# Substitutions in a minibinder against FlgF

The target is the flagellar basal-body rod protein FlgF.

Target sequence: MQNAQLIGLSSQMALGRELEVIANNMANVTTTGFKARTTRFQEYLMPKASAETFRQPDRKLSYVIDAATPLDMEQGPIEPTGNPLNAAIRGEAFFAVQTPQGERYTRNGAFELNPQGQIVTSDGYAVLGDGGPIQIGQQETGLALGPDGTVSTNQGTRGRLRLVTFANPQGLTNAGGNLYSSNTPAQPAGPQGRIEPGALERSNVRPVLAMSRMLEVNRTYQIVSDTVSRLDSLRGQAIQRLADVGNA

Starting binder: NDDAPNSLVSKRLRRMMRGLKKRHIGITKKFVRLLRAMKKKGQLTDEYVSLLAQIEEALEELEA

Folding the sequences together gives this model.
Amino acid sequence: MQNAQLIGLSSQMALGRELEVIANNMANVTTTGFKARTTRFQEYLMPKASAETFRQPDRKLSYVIDAATPLDMEQGPIEPTGNPLNAAIRGEAFFAVQTPQGERYTRNGAFELNPQGQIVTSDGYAVLGDGGPIQIGQQETGLALGPDGTVSTNQGTRGRLRLVTFANPQGLTNAGGNLYSSNTPAQPAGPQGRIEPGALERSNVRPVLAMSRMLEVNRTYQIVSDTVSRLDSLRGQAIQRLADVGNA
Amino acid sequence: NDDAPNSLVSKRLRRMMRGLKKRHIGITKKFVRLLRAMKKKGQLTDEYVSLLAQIEEALEELEA
């Protein structure tokens, strides 16, 4: 009885985490450069702490344990915009930006010029080139991005966008505002880092998949909830019957 | 053979499970609200509208 309630609680916690991921993905279905997060249920054989807390006959218990929520790096649709400050990355690279908390990474290539002539994100963070922030003079015209990330104007080359990759993209964590941080060093993207100038990458969220999984999670949650309730009711009935015939 | 300690643990677990269920319902309601807004704007295909209806039904069953 108590083990079934603990398994039910563990399952509901895992389903709740999956639900949060699904809801967050769908809320970002229209977010430029958004990469969906995934979950996978994994079954662990008795963790050391679980073995210490359970007294079971030689049968092992299985728990639904939420896996890490890695980024799905699948390419989102690239939509031409005609804006020379828009860029979309083809492949698994990221743009680098400078924030007060340090260097951060994004797939969102909707860039702007600030009053000082720096290329910035919509939140005002400087977009990094290989030599640092990219500066455009007030009188310069003909701003263009090349497929290799080169930024040029009528006055010549102004820099090259810093494109990076990560050996383990699954280790990227959300740092707010569709920015990512990494606990591992960024690596230059090299020839695999390509840009589609004048375009933006749309979210790679797959709405039918997100909705289908939301439905599945809700139905599974109800089944688990009903099962726990029935087991609790059967325990209560057993206690009442023992009270009726004495405490034997 | 009174299970008084198990009864207290079971009450705590049921309280935690009610809290998780309330949070689960809340998140699902926000998801449904987003989809309803998209439907109102004509942004959902017929397949998505059918899935939304099924999610709404599942939410009603969970709230019952």

All structures and binding effects are computed rather than measured, and may be mistaken.

## Step 1: p.Phe31Val

With p.Phe31Val in its first helix, the binder is predicted to bind more tightly. Phenylalanine lies against target Ile22, Ala23, Met26, Met211 and Met214. Valine keeps Ala23, Met26 and Met214, and binder Thr28 now reaches Met214 too. The smaller hydrophobic side chain may let the helix settle better despite touching fewer residues. This variant becomes the incumbent, the design on which further substitutions are made.

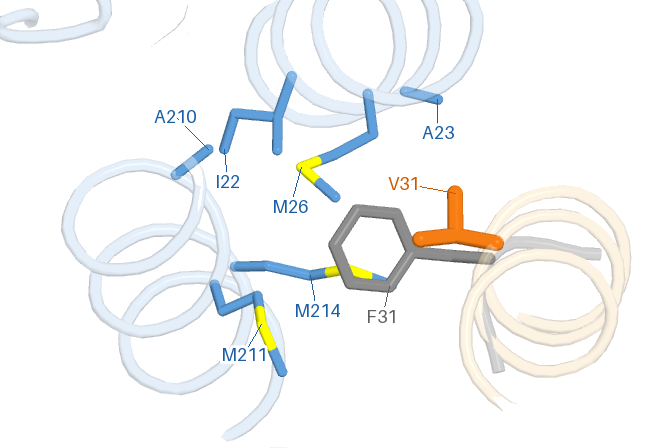
The p.Phe31Val site, with the old side chain gray, the new one orange, and target residues including Ala23, Met26 and Met214 blue. Only one of the repeated predictions is pictured each time, with dashes for its possible hydrogen bonds; the text counts only contacts that most of the models share.

## Step 2: p.Lys21Tyr and p.Thr28Trp

Combining p.Lys21Tyr and p.Thr28Trp gives a variant that ranks far lower. In the incumbent, binder Lys21 meets target Tyr221 through packing and a backbone hydrogen bond, while Thr28 touches target Met214 and hydrogen-bonds to Asn218. The variant cannot be placed reliably. The aromatic rings may crowd the interface, but neither can be blamed alone.

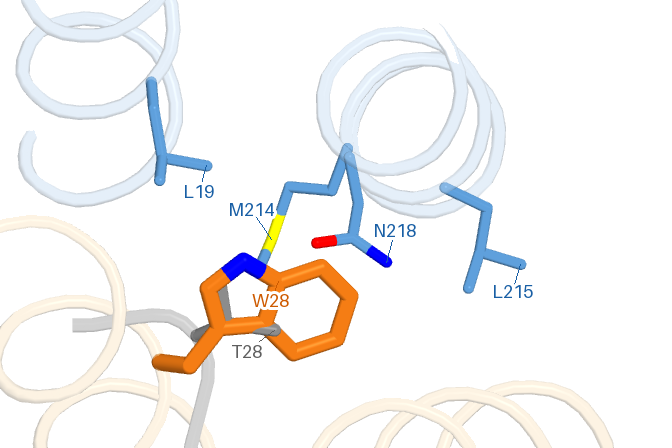
Substitution p.Thr28Trp beside target Leu19, Met214, Leu215 and Asn218.

## Step 3: p.Ile55Val

The modelled interaction gets much weaker with p.Ile55Val, in the second helix. Isoleucine spans target Met211, Met214 and Leu215; valine, one carbon smaller, loses Met211. Binder Met17 also leaves target Leu9, and hydrogen bonds to target Tyr221 and Asn218 disappear. Filling this hydrophobic patch probably helps seat the whole binder, and Ile55 stays.

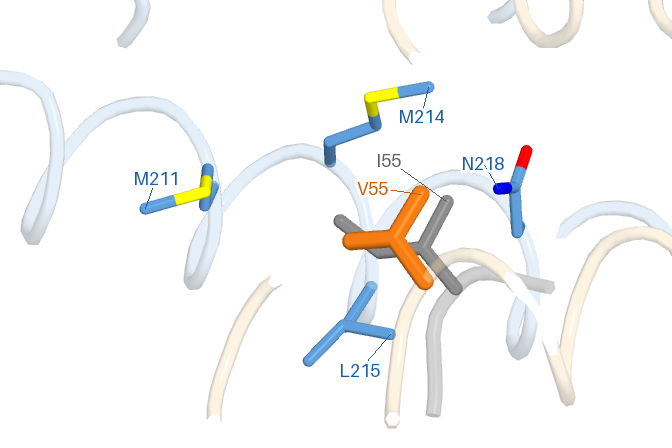
Substitution p.Ile55Val with target Met211, Met214, Leu215 and Asn218.

## Step 4: p.Leu13Thr

Substitution p.Leu13Thr is predicted to be neutral. Early in the first helix, leucine touches target Leu6 and Phe54, whereas the smaller, more polar threonine touches Gln5 and Leu9. The new contacts may offset the lost ones. The incumbent keeps Leu13.

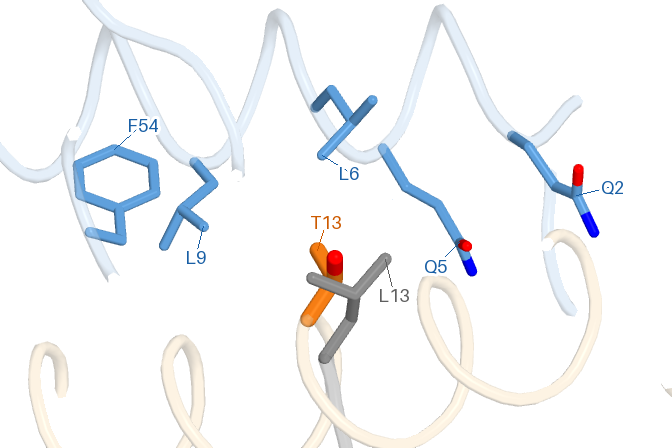
Substitution p.Leu13Thr among target Gln5, Leu6, Leu9 and Phe54.

## Step 5: p.Arg23His and p.Leu51Tyr

Together, p.Arg23His and p.Leu51Tyr are predicted to be strongly deleterious. Binder position 23 trades its salt bridge with target Glu20 for a hydrogen bond and packing. Binder Tyr51 retains leucine's contacts with target Val208 and Met211 and adds Ser212 and Leu215, but binder Gln54 loses its hydrogen bond to target Arg219. Either the lost charge pair or the bulkier ring could be responsible, and neither substitution is kept.

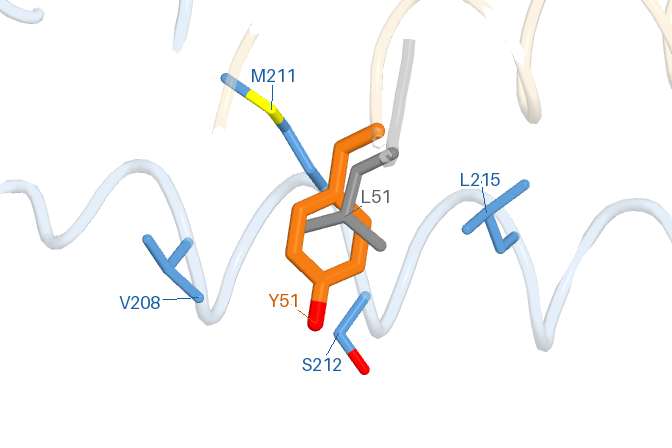
Substitution p.Leu51Tyr with target Val208, Met211, Ser212 and Leu215.

## Step 6: p.His24Ile and p.Ile55Leu

The variant carrying p.His24Ile and p.Ile55Leu is far inferior by the score. Binder Ile24 still lies against target Leu19 and Tyr221 and adds Val217, but cannot make histidine's hydrogen bond to Asn218. Binder Leu55 touches the same residues as isoleucine, with different branching. The binder shifts, and its Leu20 loses contact with target Met13 and a backbone hydrogen bond to Tyr221. Lost polarity, altered shape or both may be the cause. The incumbent stands.

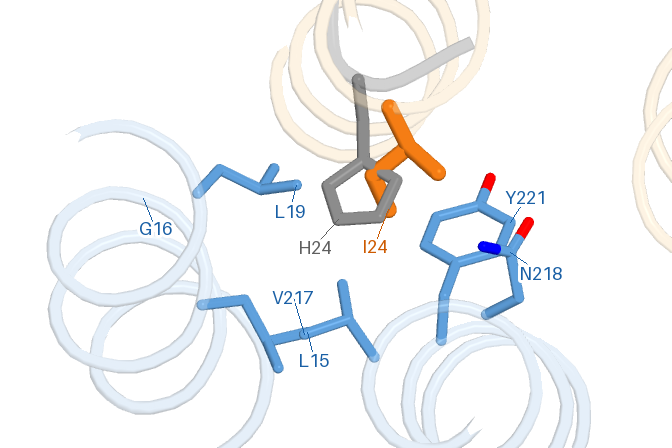
Substitution p.His24Ile near target Leu19, Val217, Asn218 and Tyr221.

## Step 7: p.Met17Lys and p.His24Lys

With p.Met17Lys and p.His24Lys, the binder is predicted to bind far more weakly. In the incumbent, Met17 rests on target Leu9 and Val228, and His24 sits against target Leu19 and Tyr221 while bonding to Asn218. No trustworthy arrangement emerges for the variant, plausibly because charges are costly to bury in such largely nonpolar surroundings. Both substitutions are discarded.

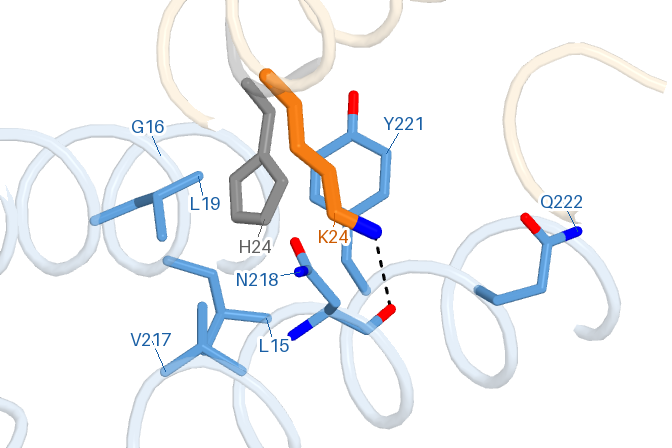
Substitution p.His24Lys near target Leu19, Asn218 and Tyr221.

## Step 8: p.Ala58Ser and p.Glu61Asn

The modelled interaction gets stronger with p.Ala58Ser and p.Glu61Asn, both in the second helix. Alanine only grazes target Leu215 and Asn218, whereas serine's small polar side chain hydrogen-bonds to Asn218. Binder position 61 remains at the fringe of target Gln222, and binder Leu62 gains contact with target Tyr221. The new bond is a plausible explanation, although removing glutamate's charge may also matter. Both substitutions enter the incumbent.

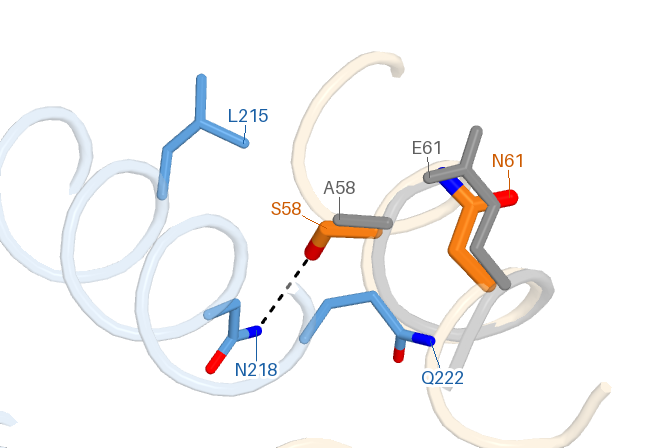
Substitutions p.Ala58Ser and p.Glu61Asn with target Leu215, Asn218 and Gln222.

## Step 9: p.Ile55Phe and p.Ser58Ala

Pairing p.Ile55Phe with p.Ser58Ala yields a design that ranks much lower, with no dependable model of the complex. Alanine removes the hydroxyl that bonds to target Asn218, and phenylalanine puts a large ring where isoleucine fits against target Met211, Met214 and Leu215. Since earlier designs accommodate Ala58, the ring is the likelier problem, though it is not tested alone. The incumbent is unchanged.

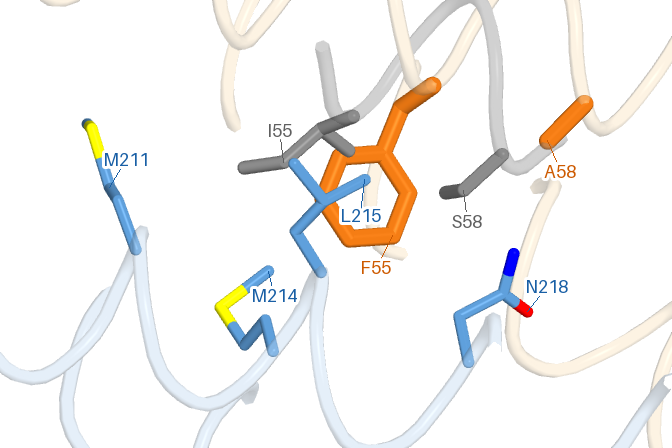
Substitutions p.Ile55Phe and p.Ser58Ala with target Met211, Met214, Leu215 and Asn218.

## Step 10: p.Tyr48Met

Substitution p.Tyr48Met, near the start of the second helix, is predicted to be beneficial. The incumbent's tyrosine touches target Pro207 and Val208; methionine keeps both and also reaches Met211. Its flexible, nonpolar chain may follow this surface better than a rigid ring, even though binder Leu35 loses contact with target Met26. Met48 is carried forward.

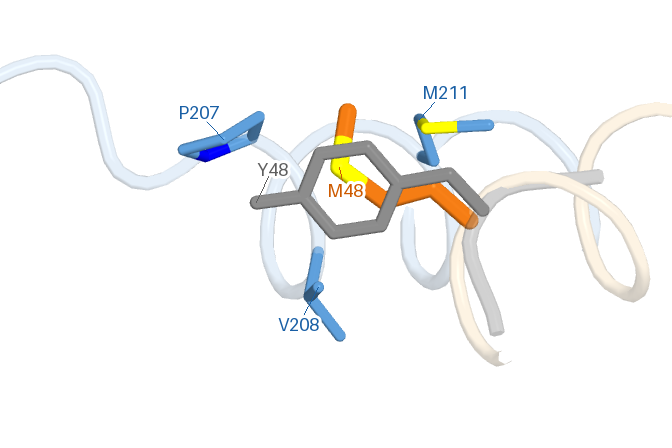
Substitution p.Tyr48Met beside target Pro207, Val208 and Met211.

## Step 11: p.Leu52Gln and p.Leu62Lys

A binder with p.Leu52Gln and p.Leu62Lys is predicted to bind more weakly. Either residue at position 52 only brushes target Met211. Binder Leu62 lies against target Asn218 and Gln222; lysine adds a hydrogen bond to Asn218 but gives up Gln222. Binder Val31 and Met48 also lose target Met26 and Val208, respectively. Lost packing may outweigh the added bond, and both leucines stay.

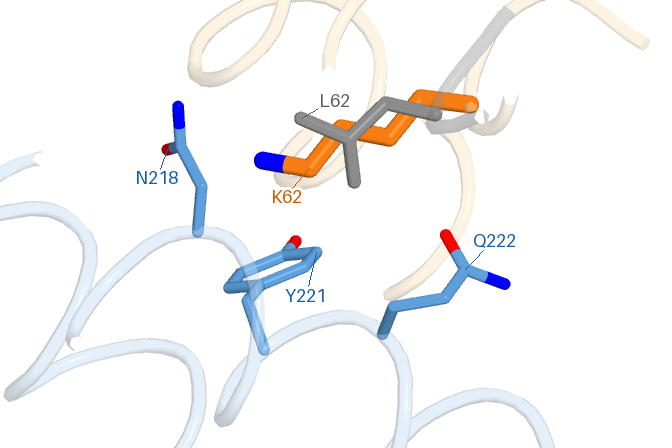
Substitution p.Leu62Lys with target Asn218, Tyr221 and Gln222.

## Step 12: p.Arg23Lys and p.Leu34Phe

The combination of p.Arg23Lys and p.Leu34Phe ranks about level with the incumbent. Lysine preserves the positive charge and the salt bridge to target Glu20. Phenylalanine extends leucine's contact with target Met26 to Ala27 and Val29, while binder Met48 loses target Val208. The broader coverage brings no evident net benefit, and the pair is not adopted.

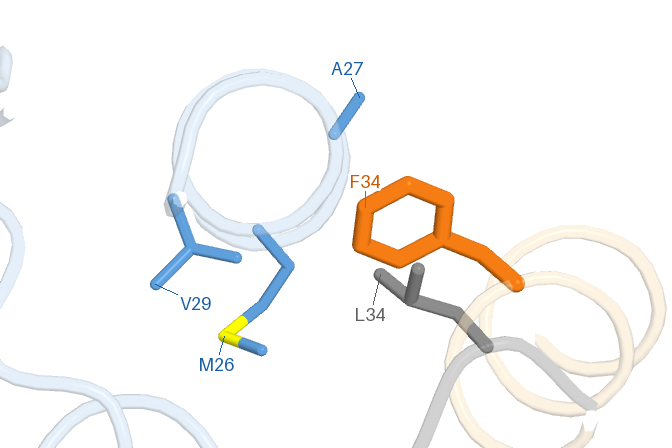
Substitution p.Leu34Phe beside target Met26, Ala27 and Val29.

## Step 13: p.Asn6Met

The modelled interaction is essentially unchanged by p.Asn6Met. Asparagine, at the start of the first helix, scarcely reaches target Gln2 and Arg235. Methionine settles against Gln2, but this contact is probably too peripheral to matter. The incumbent retains Asn6.

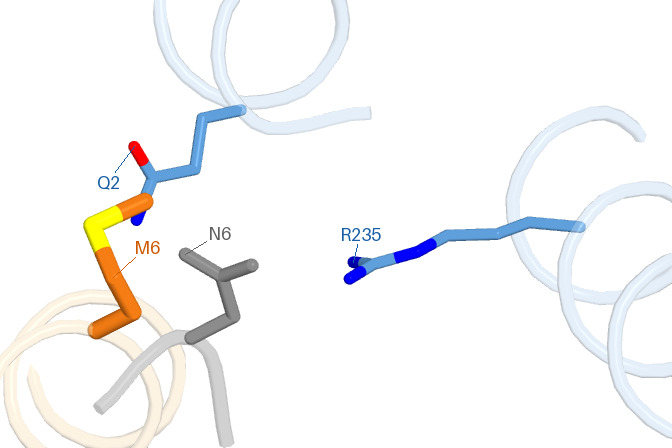
Substitution p.Asn6Met with target Gln2 and Arg235.

## Step 14: p.Gln54Glu

Substitution p.Gln54Glu is predicted to be neutral. Both side chains rest on target Leu215, and glutamate turns the hydrogen bond with target Arg219 into a salt bridge. The cost of drawing a charge out of water may cancel the added attraction. Binder Gln54 stays.

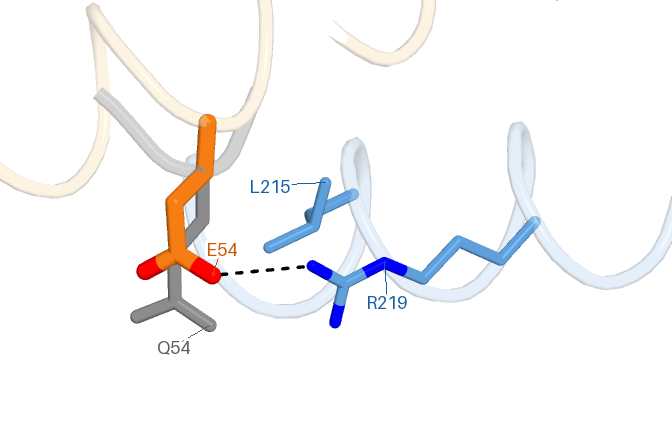
Substitution p.Gln54Glu with target Leu215 and Arg219.

## Step 15: p.Thr28Val

By the score, p.Thr28Val is about equal to the incumbent. Threonine touches target Met214, whereas the similarly shaped valine touches target Leu19. In this incumbent Thr28 no longer bonds to target Asn218, which may explain why its hydroxyl is dispensable. The substitution is not retained.

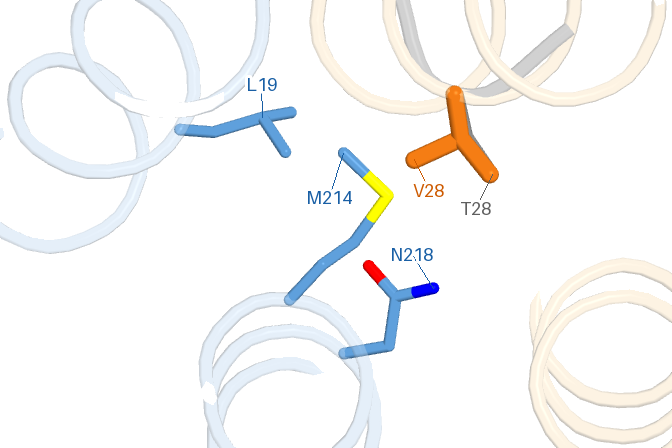
Substitution p.Thr28Val near target Leu19, Met214 and Asn218.

## The final design and what FlgF favors

The best design is the incumbent from step 10. It carries p.Phe31Val, p.Tyr48Met, p.Ala58Ser and p.Glu61Asn, and ranks far higher than the start.

Final binder: NDDAPNSLVSKRLRRMMRGLKKRHIGITKKVVRLLRAMKKKGQLTDEMVSLLAQIEESLENLEA

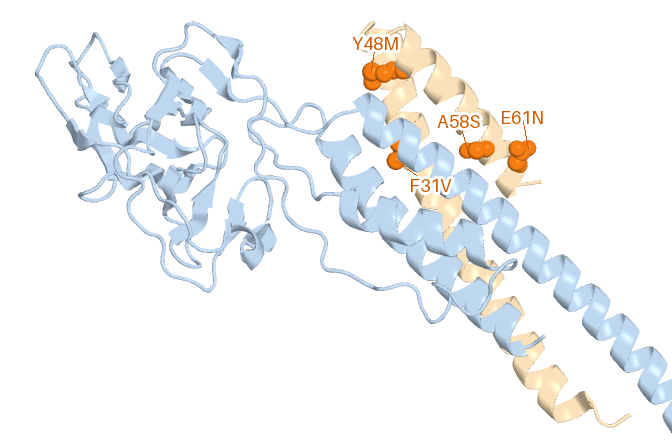
The final complex, with the target pale blue, the binder pale orange, and side chains that differ from the start as orange spheres.

The predictions favor well-fitted nonpolar side chains over sheer bulk. Binder Val31 suits target Ala23, Met26 and Met214, while binder Met48 and Leu51 cover target Val208 and Met211. Position 55 appears to need isoleucine against target Met211, Met214 and Leu215: valine ranks far lower, as do the pairs containing leucine or phenylalanine. Toward the other end, binder Met17 and Leu20 cover target Leu9, and binder Leu62 rests on target Asn218 and Gln222.

Among polar contacts, the favored design has binder His24 and Ser58 hydrogen-bonding to target Asn218, and a positive residue at binder position 23 facing target Glu20. Binder positions 6, 13, 28, 34 and 54 each tolerate an alternative without predicted gain. On the evidence of paired substitutions only, the predictions discourage large aromatics at binder positions 21, 28 and 51, lysines at 17 and 24, and polar replacements for Leu52 and Leu62.